The head-to-tail stopper of Omegavirus poses a mixed chemical problem: aromatic side chains lie beside polar strands and a loop with exposed backbone groups. A binder must cover the greasy surface while replacing the hydrogen bonds that polar groups would otherwise make with water.

Target: MSATTKTADKLTIGDVVLHYGMRLVIDQPIAVRDGKTAGAVYSTRARIANWDELVAEAGDDVASRVGNSVAAFVVNSARAAMHRGQDAEPRWTVQGNHRATYRIEA

Starting minibinder, 77 residues: MEETELERLKRLGSEAEKKGLDPKEAEKLIKLAEKVLREDLEDDAGQDVNLIKFLASKDPKAGFRMIRDIVKEQFLS

Computed backbone of the complex, before any changes:
Amino acid sequence: MSATTKTADKLTIGDVVLHYGMRLVIDQPIAVRDGKTAGAVYSTRARIANWDELVAEAGDDVASRVGNSVAAFVVNSARAAMHRGQDAEPRWTVQGNHRATYRIEA
Amino acid sequence: MEETELERLKRLGSEAEKKGLDPKEAEKLIKLAEKVLREDLEDDAGQDVNLIKFLASKDPKAGFRMIRDIVKEQFLS
């Protein structure tokens, strides 16, 4: 594997997680809670740094809520969260237990 | 002793890895995994589950691979 990886318990502010085509910048503290089945679960609401790229990739699929691409799904999902007032900018949650691994942009 | 949902998910995921899955079996595994994950997920963290369900509706093999990876990483130890 050519990219750096971290488990969820080692993520820190400043890390850029590569996740389903998103570049997720961790800019908020990571919360920890006890999960029922997974043990400790680490969670943070990361910023989608490559938003413009995803919007361009999604193209016409965004206008149709029946998009066929991951980019369109992500864009539609993040816009819905912003519309309902959950987020002021495009965000996606990074969440996993100590065994979940994430590819980190160098 | 009764098999837990997590134990069932682990067993079915292992069988699917060896055998492969048709779309109906993939859908069943995704539903079971969603149930297990939602016990631990924060409400806003359901975005990944929704993405997996969307992908599985378009490409069941891709959805199965995502679920298999989650099962192997987070629940098999």

Nothing here has been measured, and all structures and effects on binding are computed predictions. Each round mutates the best design so far, called the template.

## Round 1: D44G

D44, in binder helix 3, only grazes target R45, Q86 and T93. The mutant comes out level in the prediction and is not kept. Glycine still brushes T93, suggesting that the aspartate contributes little here.

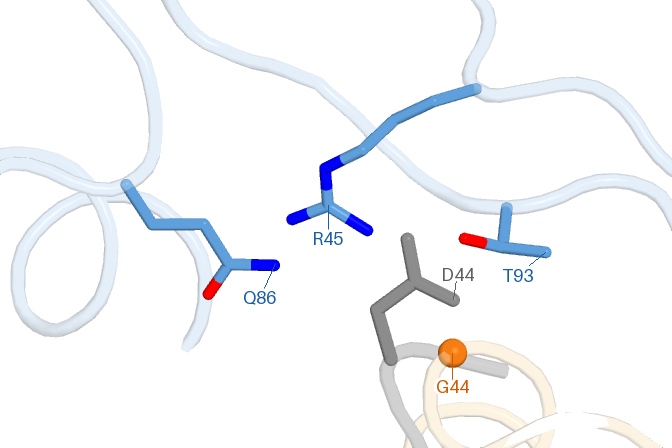
D44G near target R45, Q86 and T93, with the old side chain gray, the new one orange and target residues blue. These views use one predicted model apiece and draw its polar contacts as dashes; a bond that most other predictions lack is treated as absent in the text.

## Round 2: L41G+D48K

Binder L41 rests against target Q95, while D48 hydrogen-bonds to target H19 and W92. The pair falls far behind in the prediction, with no reliable bound arrangement. Lost leucine packing or the replacement of a hydrogen-bond acceptor with a long cation could each be responsible.

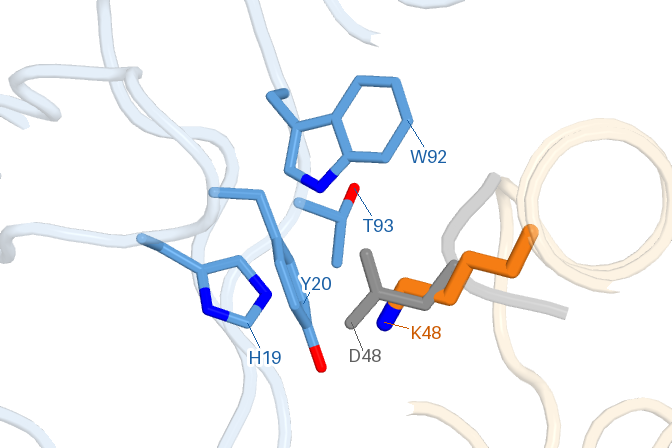
D48K beside target H19, Y20, W92 and T93.

## Round 3: L51K

L51, in binder helix 3, sits among target Y20, V70, F73 and W92. The prediction puts lysine far behind and cannot place the binder with confidence. Burying a charge in this largely aromatic patch is probably too costly.

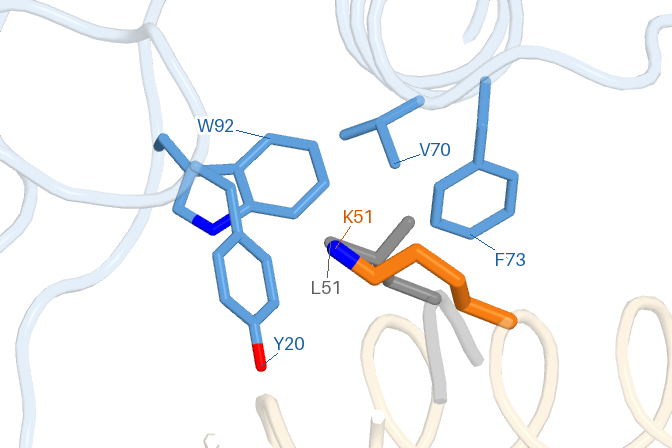
L51K with target Y20, V70, F73 and W92.

## Round 4: D40A+F54E

Binder D40 hydrogen-bonds to the backbone of target loop residues K36, T37 and A38, and binder F54 covers target G67, N68, S69 and F73. This variant comes out far behind, its placement uncertain. Alanine cannot make those side-chain bonds and glutamate puts charge where a ring lay, so either may contribute.

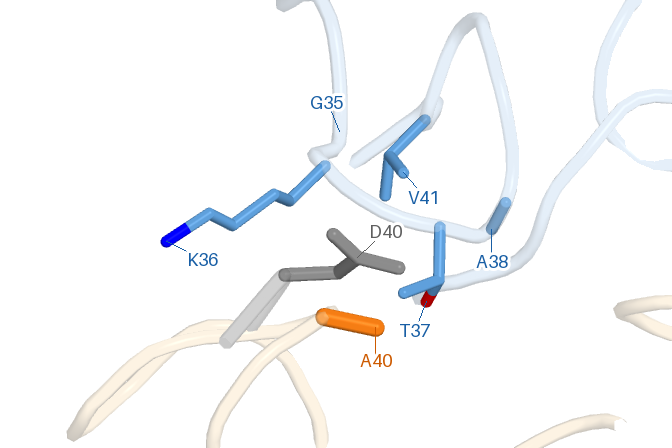
D40A, overlaid on the template's pose, at target G35 to A38.

## Round 5: D44P+Q74E

Binder D44 lies lightly against the target, while Q74 in helix 4 contacts target N97 and A100 and bonds to N97 through its backbone. The combination finishes behind, without a dependable pose. Proline may strain helix 3, or the new charge at 74 may be poorly accommodated.

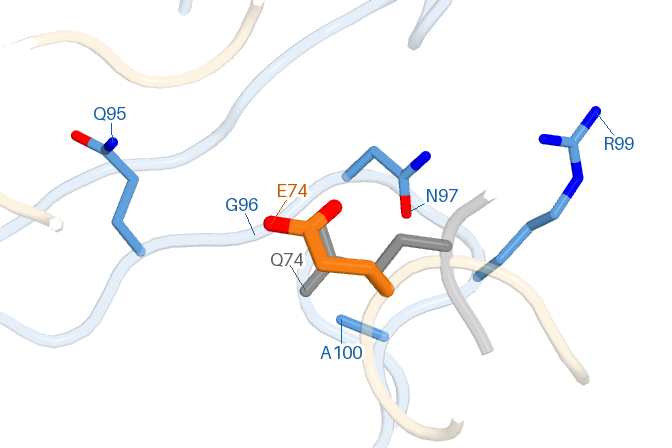
Q74E near target Q95, N97 and A100.

## Round 6: S77G

S77, the binder's last residue, just reaches target R99. Glycine comes out far ahead in the prediction and enters the template. It only skims target R99 and T101, but binder E73 and Q74 now bond backbone to backbone with target T101 and N97, as E73 gives up its earlier bonds. A more flexible terminus may let this stretch settle against the target.

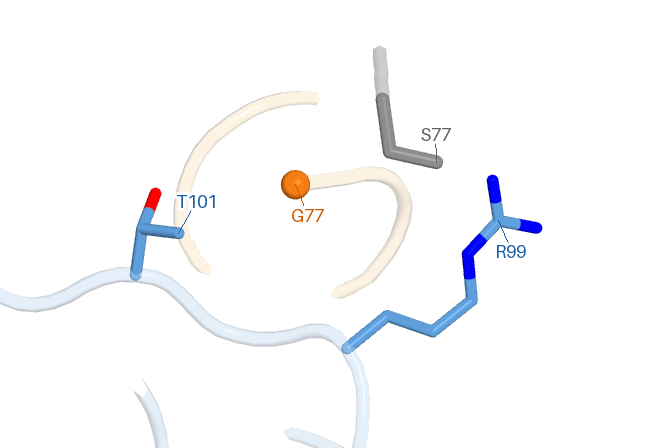
S77G near target R99 and T101, with the old binder overlaid on the new pose.

## Round 7: D40P+F75H

Binder D40 holds the target's K36 to A38 loop, and binder F75 leans on target A38 and N97. The mutant lands far behind, and no trustworthy complex emerges. Proline lacks aspartate's acceptors and could distort helix 2, while histidine makes a greasy contact more polar; their effects cannot be separated.

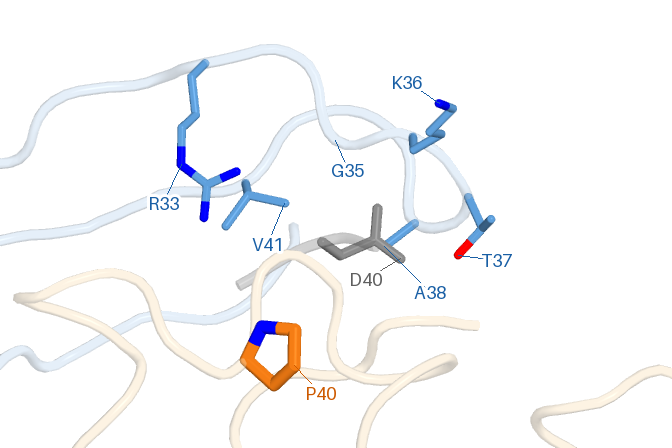
D40P, overlaid on the template's pose, near target R33 and G35 to A38.

## Round 8: D40N

Besides its loop contacts, binder D40 makes a backbone hydrogen bond to target R33. Asparagine comes out ahead and is carried forward. It keeps the loop bonds, while binder E39 gains a salt bridge to target K36 and binder D48 a bond to target Q95. The loop apparently needs a short hydrogen-bonding group more than a charge.

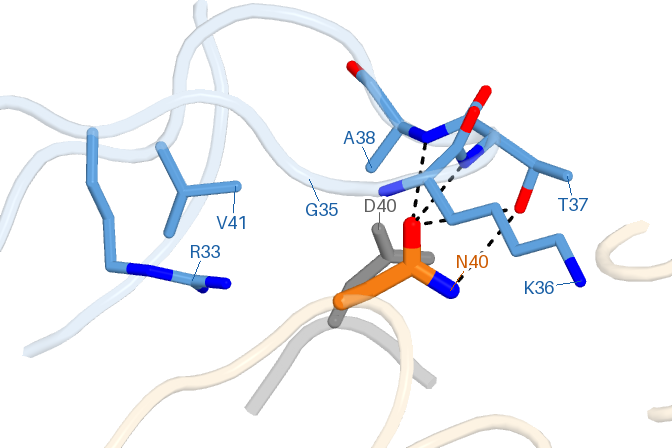
D40N with target R33 and G35 to A38.

## Round 9: Q74A

Binder Q74 now lies against target Q95 and pairs its backbone with target N97. Alanine drops far behind in the prediction. The backbone bond survives, but the Q95 contact goes, as do the bonds between binder E39 and target K36. The glutamine side chain may steady the wider interface.

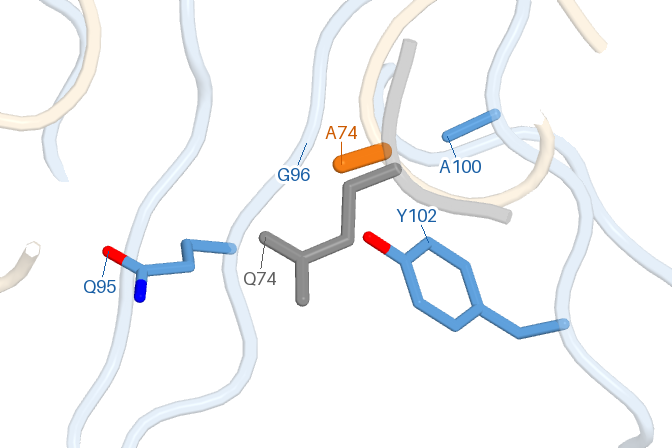
Q74A near target Q95, G96, A100 and Y102.

## Round 10: A62K+Q74A

In binder helix 4, A62 grazes target V66 and Q74 meets target Q95 and N97. Together the mutations come out far behind. K62 finds no lasting partner, and A74 retains only the backbone bond. Since Q74A alone causes a large setback, it could account for this one.

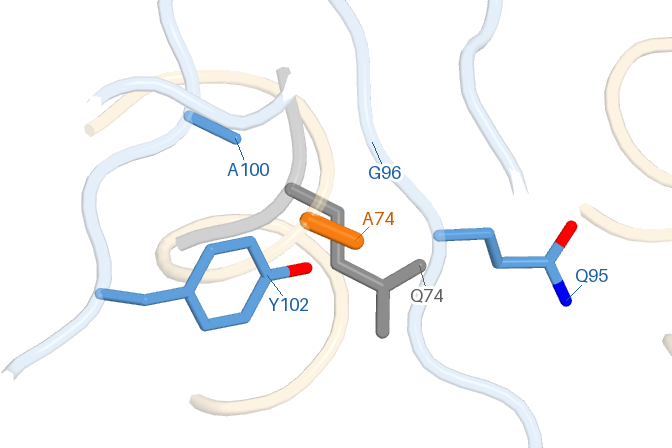
Q74A in the double mutant, with target Q95, G96, A100 and Y102.

## Round 11: A62K

Binder A62 has only its faint contact with target V66. On its own, lysine ends up behind the template. It makes no stable contact, and binder E42 loses its salt bridge to target R33. The local contacts do not explain the loss well.

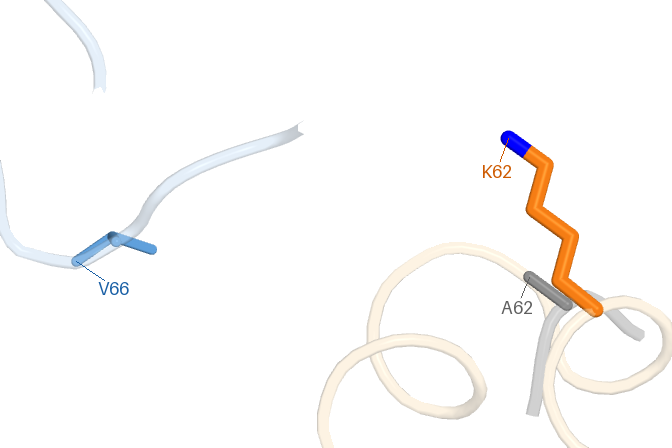
A62K beside target V66.

## Round 12: T4N+D44G

Binder T4 has no persistent target contact, while D44 now touches and hydrogen-bonds to target T93. The prediction places the pair far ahead, and both join the template. N4 rests on target T37, and the G44 backbone bonds to target Q95. Glycine may allow a closer approach, but it was neutral on an earlier template and T4N is untested alone, so the credit stays unassigned.

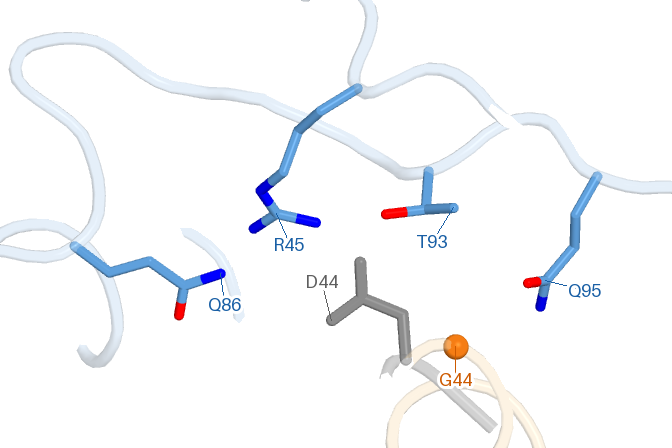
D44G with target R45, Q86, T93 and Q95.

## Round 13: N40E+G44I

Binder N40 bonds to the backbone of target K36, T37 and A38, and binder G44 to target Q95. This variant trails far behind. The binder shifts: E40 hydrogen-bonds only to T37, and I44 meets A38. Glutamate may be too long for the loop, or isoleucine too bulky for the previous fit.

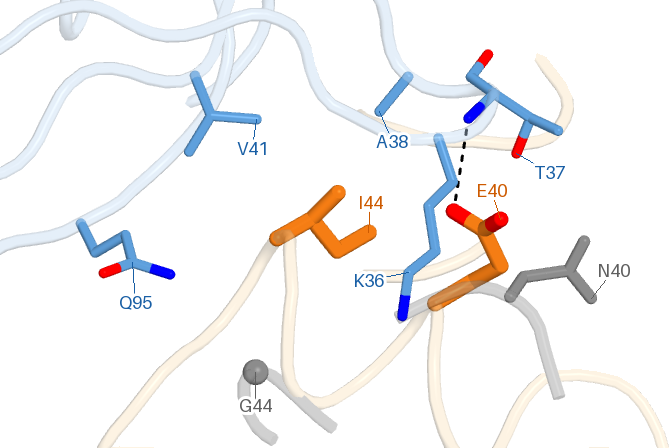
N40E+G44I near target K36, T37, A38 and Q95, with the old binder overlaid on the new pose.

## Round 14: E42M

E42, in a binder loop, lies along target R33. Methionine draws level in the prediction, so the template stands. It keeps that contact while binder D43 gains a salt bridge to R33, suggesting that charge at 42 is dispensable.

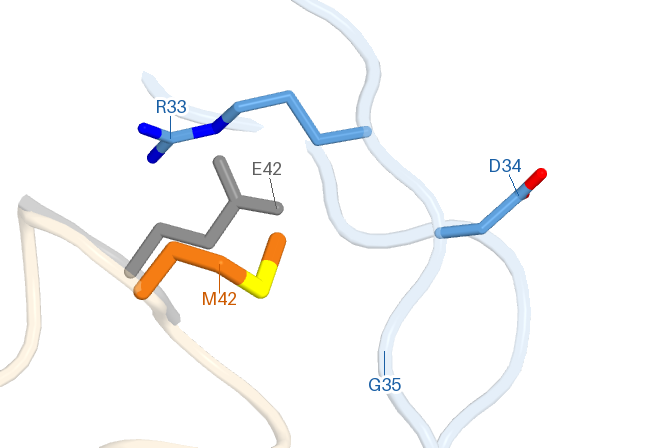
E42M near target R33, D34 and G35.

## Round 15: E39D+E73M

Binder E39 makes a salt bridge and a backbone bond with target K36, and binder E73 hydrogen-bonds to target Y20. The result is roughly a tie, and neither is kept. D39 preserves the K36 interactions, while M73 touches target H19, possibly offsetting the lost bond.

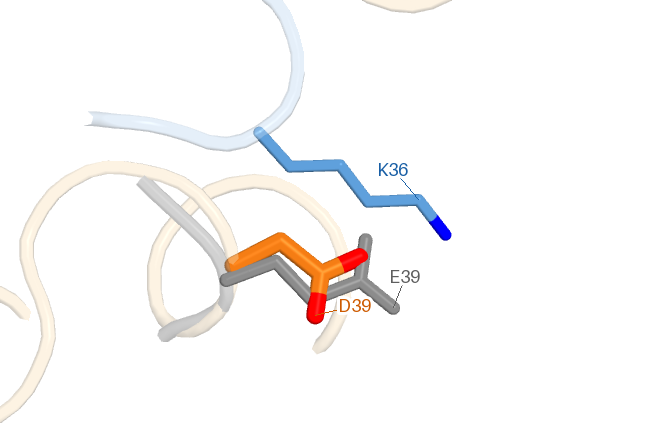
E39D beside target K36.

## Round 16: N50E

N50, in binder helix 3, contacts target F73. Glutamate comes out neither ahead nor behind and is not adopted. It touches the same ring, perhaps with its charge left in water.

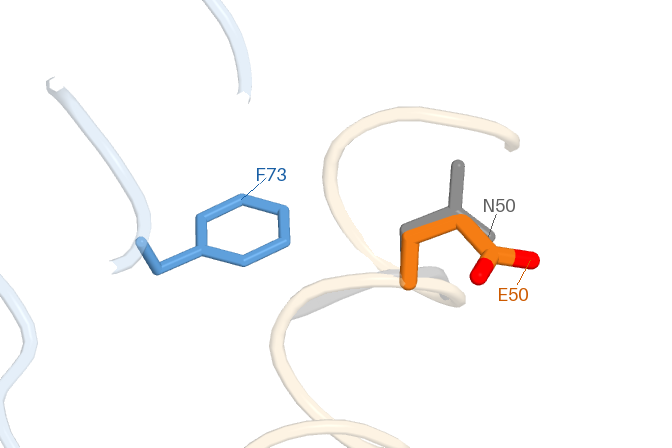
N50E beside target F73.

## Round 17: E42K+L55M

Binder E42 and L55 rest on target R33 and S69, respectively. The prediction is about even, leaving the template unchanged. M55 keeps the S69 contact and K42 only brushes target R33 and D34, again suggesting that little depends on position 42.

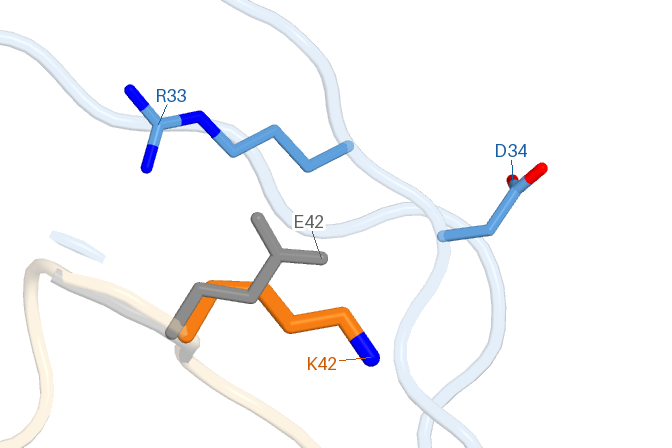
E42K near target R33 and D34.

## Round 18: L6F

L6, in binder helix 1, sits against target T37 and A38. Phenylalanine comes out far behind. It touches the same residues, but binder E5 engages T37 in place of N4, and binder E39 loses its backbone bond to target K36. The larger ring probably disturbs the fit around the loop.

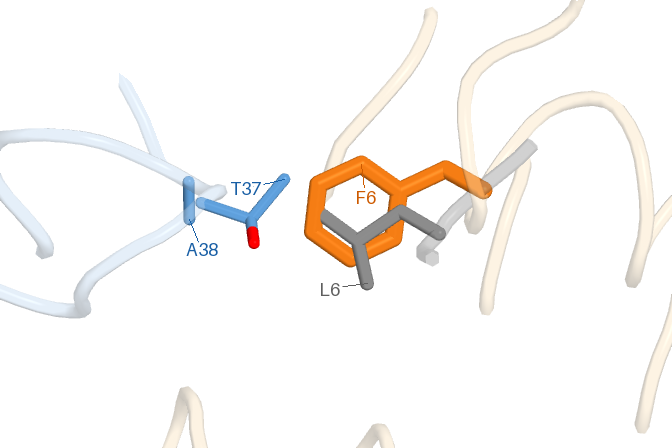
L6F with target T37 and A38.

## Round 19: E39K+I70A

Binder E39 pairs with target K36, while I70 in helix 4 scarcely reaches target Y20. The double mutant falls far behind, with no convincing pose. K39 may repel K36, and the smaller alanine may loosen the binder's own packing.

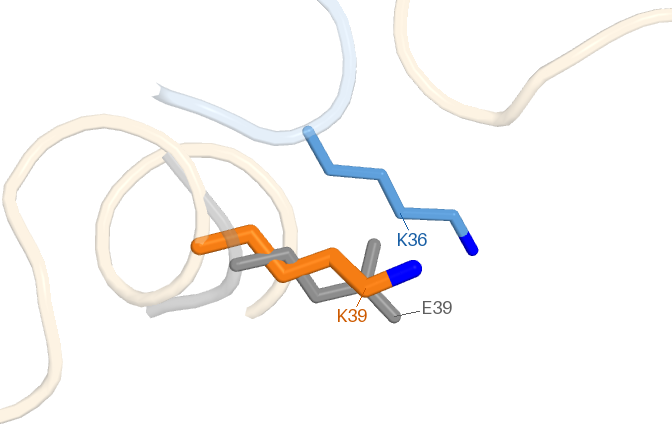
E39K, overlaid on the template's pose, beside target K36.

## The resulting design

The best design is the round 12 template, carrying T4N+D40N+D44G+S77G. It comes out far ahead of the start in the prediction, with a confidently modelled interface.

Final sequence: MEENELERLKRLGSEAEKKGLDPKEAEKLIKLAEKVLRENLEDGAGQDVNLIKFLASKDPKAGFRMIRDIVKEQFLG

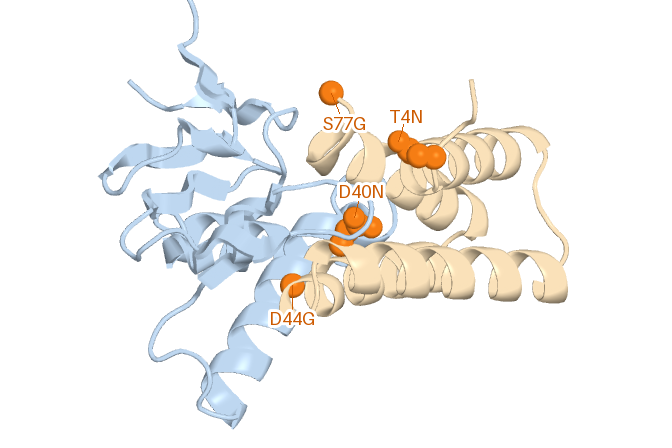
The final complex, with the target pale blue, the binder pale orange and side chains changed from the start as orange spheres.

## What this target wants

At the target's K36 to A38 loop, the predictions favor a short hydrogen-bonding side chain at binder position 40, with asparagine ahead of aspartate. Nearby they favor leucine over phenylalanine at 6 and probably an acid at 39. Around target F73 they favor a hydrophobic residue at binder 51, and probably at 54. Along target Q95 to T101, they favor glutamine at binder 74 and backbone pairing, with glycine at 77. Binder N4 and G44 are supported as a pair.

Binder positions 42, 50, 55 and 73 tolerate the mutations tried. The predictions argue against lysine at 51 or 62 and against trimming Q74 to alanine. Less certainly, since these come only from paired mutations, they disfavor charge reversal at 39 or 48, proline at 40 or 44, and a bulky branched side chain at 44.